Interviewer: The target is a putative bacterial type II secretion system protein E: MERWRRPPDPELTEFPPADWWGRYGARATGDLSLVDLVRLGSLDAATAAFLWIALEQRASVIVAAREHGAGKTTLLTALADLLPEGTTCYYLRGWYERFAFASELDPEKTYLLVNEISDHLPIYLWGKGVRRLFALLAGGWRLGATVHAQGADEVLALLNSFPLEVPVEHLVALDLVVTLGMGVTSEGLLRRVVRVEAIRAPENRSTIQLLALRETLRSPLAVYPSVFLETLHDRFGMRVEVASRELARRQRRIARWVAEGLRGRDAFRNVLAAERRHSTEGVDGLPARSSIEEALHHDEVD

The starting design is a 72-residue minibinder: GLEEELEELLEQVRERVENAEDPKAERAKFFDFWQDSLLDILDKFASELTLEEISEIMMEQLARFKQIMAEH

Predicted structure:
Amino acid sequence: MERWRRPPDPELTEFPPADWWGRYGARATGDLSLVDLVRLGSLDAATAAFLWIALEQRASVIVAAREHGAGKTTLLTALADLLPEGTTCYYLRGWYERFAFASELDPEKTYLLVNEISDHLPIYLWGKGVRRLFALLAGGWRLGATVHAQGADEVLALLNSFPLEVPVEHLVALDLVVTLGMGVTSEGLLRRVVRVEAIRAPENRSTIQLLALRETLRSPLAVYPSVFLETLHDRFGMRVEVASRELARRQRRIARWVAEGLRGRDAFRNVLAAERRHSTEGVDGLPARSSIEEALHHDEVD
Amino acid sequence: GLEEELEELLEQVRERVENAEDPKAERAKFFDFWQDSLLDILDKFASELTLEEISEIMMEQLARFKQIMAEH
Repeated sequence: MERWRRPPDPELTEFPPADWWGRYGARATGDLSLVDLVRLGSLDAATAAFLWIALEQRASVIVAAREHGAGKTTLLTALADLLPEGTTCYYLRGWYERFAFASELDPEKTYLLVNEISDHLPIYLWGKGVRRLFALLAGGWRLGATVHAQGADEVLALLNSFPLEVPVEHLVALDLVVTLGMGVTSEGLLRRVVRVEAIRAPENRSTIQLLALRETLRSPLAVYPSVFLETLHDRFGMRVEVASRELARRQRRIARWVAEGLRGRDAFRNVLAAERRHSTEGVDGLPARSSIEEALHHDEVD
Repeated sequence: GLEEELEELLEQVRERVENAEDPKAERAKFFDFWQDSLLDILDKFASELTLEEISEIMMEQLARFKQIMAEH
């Protein structure tokens, strides 16, 4: 009777990740925002500014880590807060997902969420559902998901392997892989971003481009700002001058919010909304999200 | 019942694997068939099962599917 629904079930599409995952014993999402993660040393303000722009552009992101409890869900939840206002988050229902949403929701206003791609629990996505998901990404849908893997090469290998067998031409719809590491120190458990990677077109030297790297959990995150700019231009059509200005501005905003002691996702959502309202009202000329989309179309001419 | 349909499904998978010319090349087809069929069976009995029971059945059946694949 309730096997499938032509319209999405509103309770499921509005189901917060913590409530859904808690019902099946999944990980709690916690209350950490992107700013909290910078304050705690998981990543730096420059990388956070890049991720902020990328998620405003609705980048498809996989958060990877080999270990359980490395913070994949916490980071993905913090990144989802950066999505454009009015975005519908649709939470896939693991093996039972029938993809009815594909005929009912607008891909341009929807961000798909997968708690984990693995065969470990029936609430995770596995099998031909993953293949179908990536076919949708190739058609313009956007995704946030987690995977047990140690970087983009392992993520792509998993998706291309039995039983998933996602074709390479669909895998290139993935924009970013953010990899977390975990380790125990004398002062406690350390959870940090260790790698940020972009998926690239194959006509260049590599399918995967390194954006940031932490060589050990105690090392600072080394960032490659020119690659940030290239990625924003190549994947999202931003003019380099705009991307450079917005990276610098958002890096300063994040650093200021950390210094002011901003804590929690609600406080972050409030300052983010105010930031978007200030920009829309023309104080410094940054266009609204729709204007950024128009800038992306302009670059297609070139 | 449910147990009979689950056992019949695994036998159908075993037959498909044993009758294939190149079972290793067809593994994704066997998995797709098995996964679709399992979900159809569970839907027939869904009103009699909790989500926890469905999850337990799915994980047990996955382990048995993997055992069949490992034998070939």

Where do they meet?

Designer: Binder helices 2 and 3 lie against target loops bearing W95, Y96, P122, W126 and F162, beside the target's helical K128 and R131. None of these binders has been made or assayed; structures and outcomes alike are computed.

Interviewer: What happens with Q35Y and D43Q?

Designer: On helix 2, Q35 rests against target W95 and hydrogen-bonds to target W126's backbone, while D43 grazes target Y96. Predicted affinity falls, so the start remains the running best. Y35 hydrogen-bonds to W95 and leans on W126, and Q43 meets Y96. These gains may not repay the lost backbone bond.

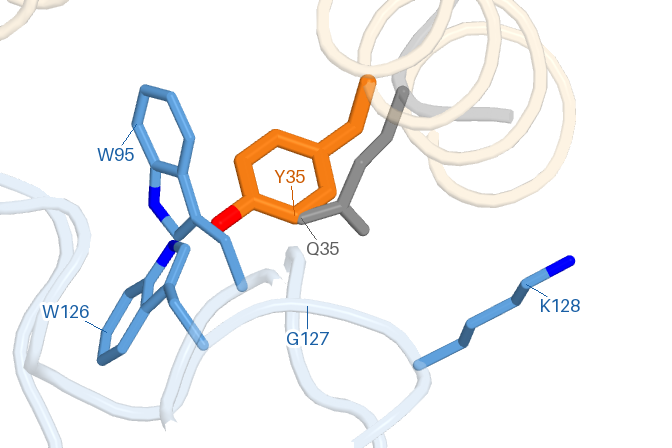
Q35Y beside target W95 and W126, with the old side chain gray, the new one orange and target residues blue. The close-ups each come from a single predicted structure, whose polar contacts are dashed; the text counts only contacts that most of the models share.

Interviewer: And F31V with D43F?

Designer: F31, on helix 2, nestles among target W126, G127, F162 and P163; D43 skims target Y96. The pair is predicted to diminish binding and is dropped. F43 reaches target W4, R6 and Y96, but V31 keeps only F162 and P163. Valine is probably too small to span that patch.

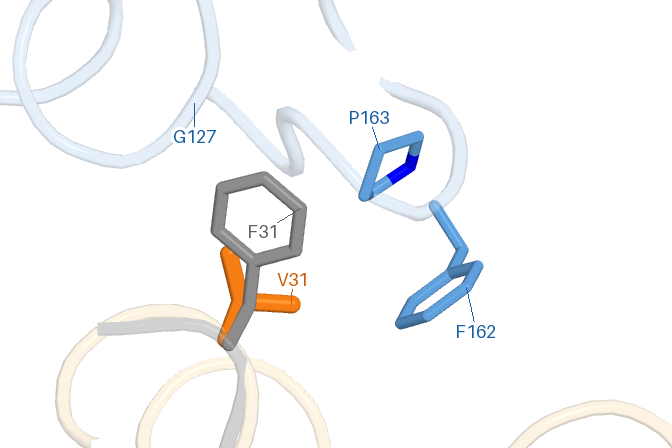
F31V near target G127, F162 and P163, with the old binder laid onto the new pose.

Interviewer: What about L51F and M59Q, on helix 3?

Designer: L51 contacts target Y24, and M59 lies loosely by target W95 and the loop from D119 to P122. Predicted affinity rises, making this variant the running best. F51 fits against target W4, P122 and I123, while Q59 hydrogen-bonds to target H120's backbone. The broader ring, the new polar anchor or both could be responsible.

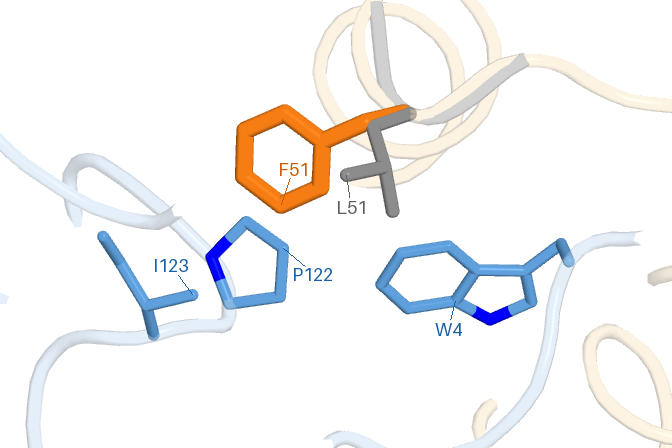
L51F with target W4, P122 and I123.

Interviewer: From there, how do D43R, F51R, I54L and K66Q fare?

Designer: D43 now forms a salt bridge with target R6, and K66 has one with target D119. F51 touches target W4, P122 and I123, and I54 also meets W4. The changes are predicted to destabilize the complex and are discarded. The pose shifts, R43 approaches positive target R98, R51 only brushes target W20, and L54 and Q66 lack lasting contacts. Repulsion and lost nonpolar packing are plausible causes.

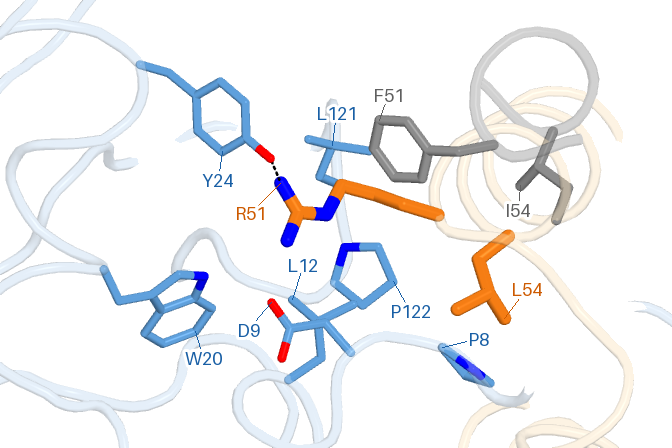
F51R and I54L with target residues including W20, Y24, L121 and P122.

Interviewer: What do D32I and D36Y do?

Designer: These helix 2 aspartates form salt bridges, D32 with target R131 and D36 with target K128, which D32 also touches. Predicted affinity falls sharply, and the running best stands. The variant cannot be placed reliably, so its contacts are unknown, but uncharged side chains presumably suit that positive patch poorly.

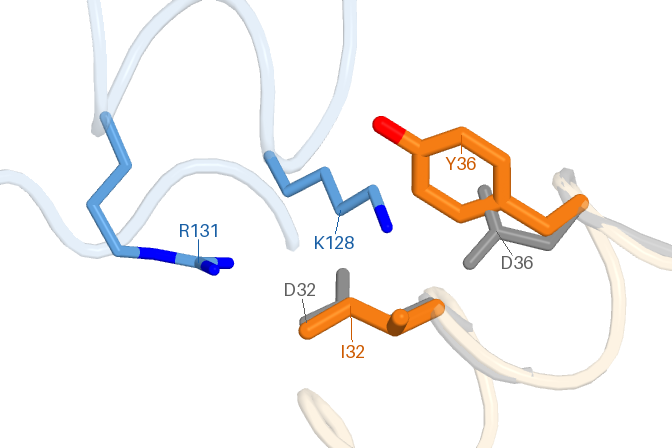
D36Y and D32I near target K128 and R131, with the variant laid onto the earlier design's pose.

Interviewer: How about L38A, L39F, A46P and L62E?

Designer: On helix 2, L38 touches target W95, L39 touches target W95 and Y96, and A46 skims target R3 and W4. On helix 3, L62 meets target D119. This set is predicted to diminish binding greatly and is not kept. A38 loses W95, F39 loses Y96, and the binder's Q59 loses its backbone bond. E62 hydrogen-bonds to target W126 but puts negative charge beside D119. That repulsion may compound the lost packing, and proline could strain the helix.

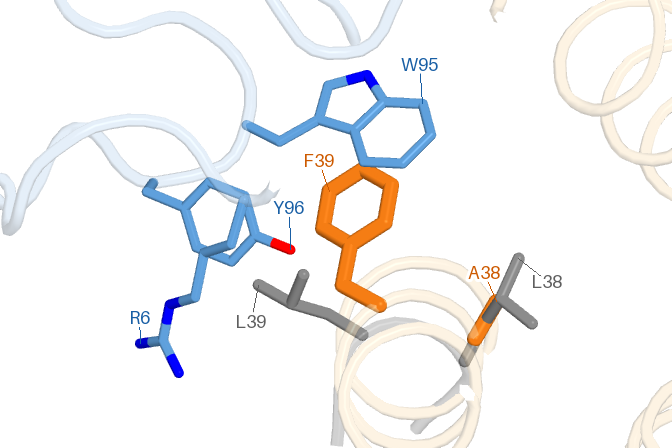
L39F and L38A with target R6, W95 and Y96.

Interviewer: And D32N, Q35F, A46P and I54L?

Designer: D32 pairs with target R131, Q35 bonds to target W126's backbone, and I54 contacts target W4, which A46 grazes. The variant is predicted to destabilize the complex severely, so nothing carries forward. No trustworthy pose emerges. Asparagine lacks the charge and phenylalanine the hydrogen-bonding group, so two anchors may go at once.

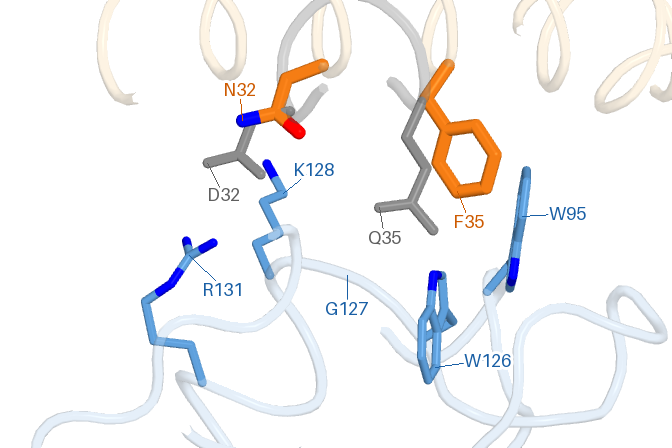
Q35F and D32N near target W95, W126, K128 and R131, with the variant laid onto the earlier design's pose.

Interviewer: What comes of F31Q, D32E, L49E and I54T?

Designer: F31 covers the patch around target F162, and D32 engages target K128 and R131. I54 rests on target W4, which the binder's loop residue L49 brushes. Predicted affinity falls steeply, leaving the running best in place. The pose is too uncertain to interpret, though making three nonpolar side chains polar probably costs packing.

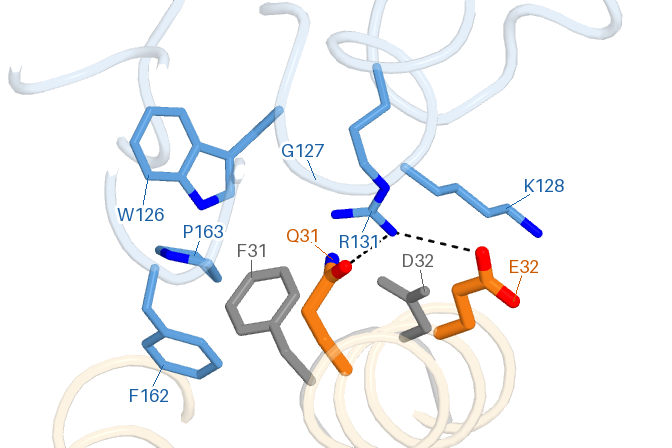
F31Q and D32E with target W126, K128, R131, F162 and P163.

Interviewer: What if Q35Y comes with L38R?

Designer: Q35 and L38 both contact target W95, and Q35 bonds to target W126's backbone. Together the changes are predicted to diminish binding markedly, and neither stays. Y35 again trades the backbone bond for one to W95. R38 still touches W95, but binder W34 no longer does. The tryptophan's surroundings may accommodate extra bulk and charge poorly.

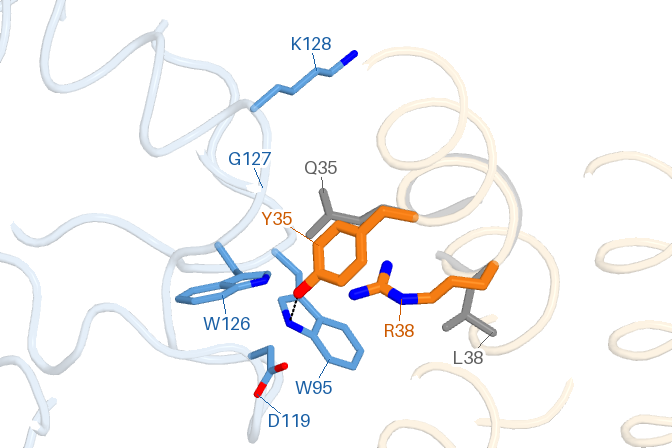
Q35Y and L38R with target W95, D119 and W126.

Interviewer: How do R27K, A28M, L39V and L62K compare?

Designer: On helix 2, R27 touches target F162, A28 lies loosely near it, and L39 meets target W95 and Y96. L62 contacts target D119. Predicted affinity is essentially unchanged, as is the running best. K27 and V39 keep those partners, M28 reaches target R131 and E165, and K62 forms a salt bridge with D119. However, binder K66 loses its own bridge and binder F31 loses target W126, so gains and losses may cancel.

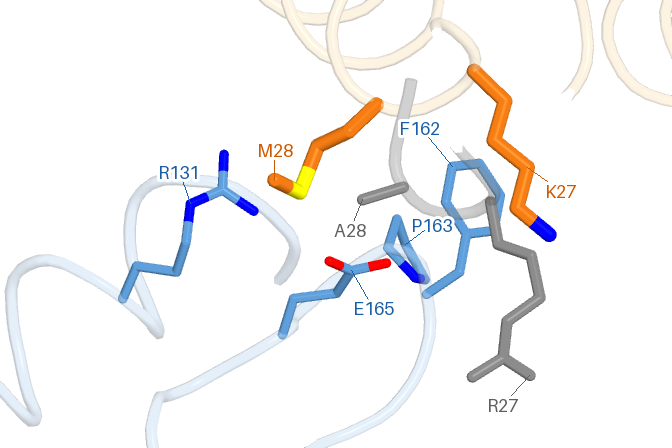
A28M and R27K with target R131, F162, P163 and E165.

Interviewer: And R27Q, D32E, D43W and F51Y?

Designer: R27 contacts target F162, D32 and D43 pair with target R131 and R6 respectively, and F51 meets target W4, P122 and I123. The combination is predicted to destabilize the complex substantially and is set aside. Q27 keeps F162, E32 switches its bridge to target K128, and W43 trades R6 for W4. Y51 loses P122 but gains target L121 and a backbone bond with target E2. Binder K66's bridge also disappears, so disrupted charge pairing may outweigh the additions.

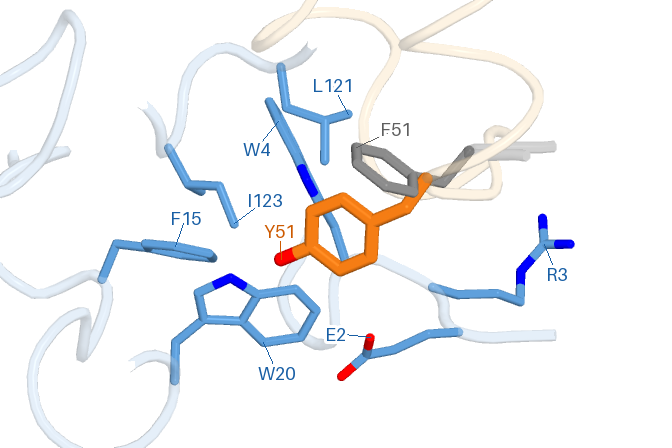
F51Y with target residues including E2, W4, L121 and I123.

Interviewer: What about D32A with D36E?

Designer: D32 and D36 hold the bridges to target R131 and K128. Predicted affinity falls a long way, so both aspartates stay. Neither replacement keeps a stable contact, and binder F51, Q59 and K66 lose interactions too. Glutamate preserves the charge at 36, suggesting that reach matters, or that this bridge depends on D32.

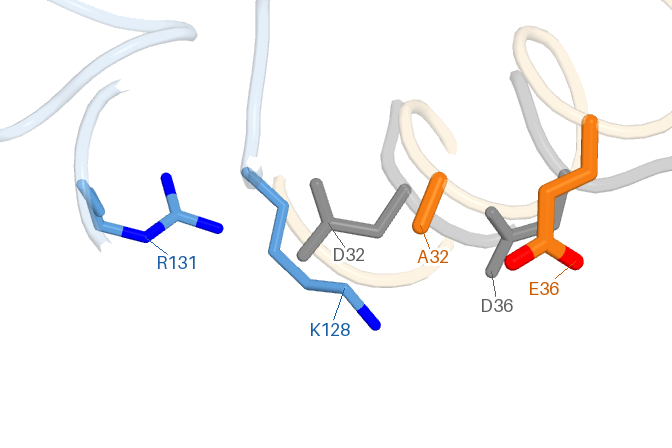
D32A and D36E with target K128 and R131.

Interviewer: What happens with L39V, S47G, I54T and K66A?

Designer: L39 contacts target W95 and Y96, while S47, also on helix 2, grazes target R3 and W4. I54 rests on W4, and K66 pairs with target D119. These changes are predicted to boost binding, and all join the running best. V39 keeps both partners, G47 skims R3, T54 brushes target Y96 and P122, and A66 gives up the bridge. The contacts do not explain the gain.

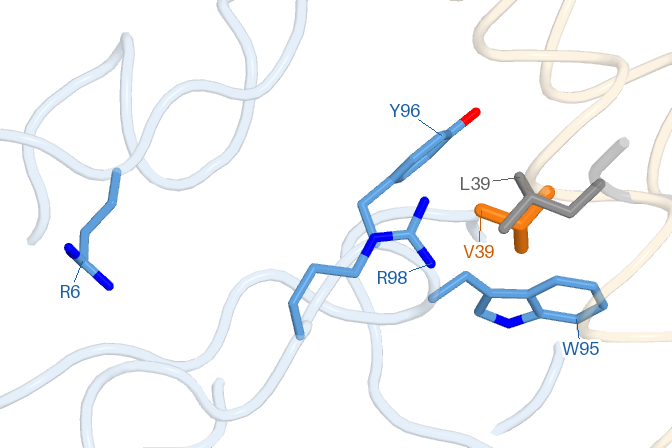
L39V with target R6, W95, Y96 and R98.

Interviewer: And E56A with I57T?

Designer: Neither helix 3 residue has a persistent target contact. Predicted affinity holds about level, so the changes are not adopted. Their replacements find no partners either, which probably explains the indifference.

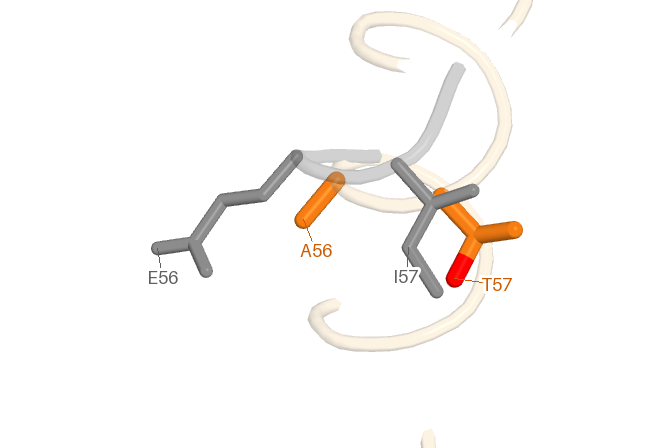
E56A and I57T, with no target residue close enough to be drawn.

Interviewer: Which design is best overall?

Designer: The one carrying L39V, S47G, L51F, I54T, M59Q and K66A. Its predicted affinity is far above the start's, and its interface is modelled with confidence: GLEEELEELLEQVRERVENAEDPKAERAKFFDFWQDSLVDILDKFAGELTFEETSEIMQEQLARFAQIMAEH

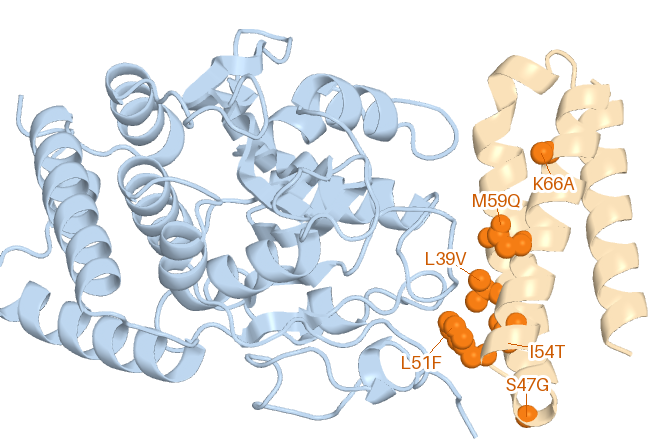
The whole final complex, target pale blue and binder pale orange, with side chains that differ from the start as orange spheres.

Interviewer: So what does this target want from a binder?

Designer: On helix 2, the predictions favor aspartates at 32 and 36 facing target R131 and K128, phenylalanine at 31 against target W126, F162 and P163, and glutamine at 35 for W126's backbone. Binder W34 and an aliphatic residue at 39 cover target W95, while binder D43 pairs with a target arginine, R98 in the final design.

On helix 3, they favor phenylalanine at 51 against target W4, Y24 and L121 to I123, together with glutamine at 59 for the target backbone at D119 and H120. Nonpolar binder M58 and L62 flank target W95, and the salt bridge from binder position 66 appears dispensable.

They disfavor variants that replace D32, even with glutamate, remove the ring at 31, put an aromatic at 35, or place like charges beside target R98 or D119. Because every variant combines changes, these preferences for individual positions remain inferences.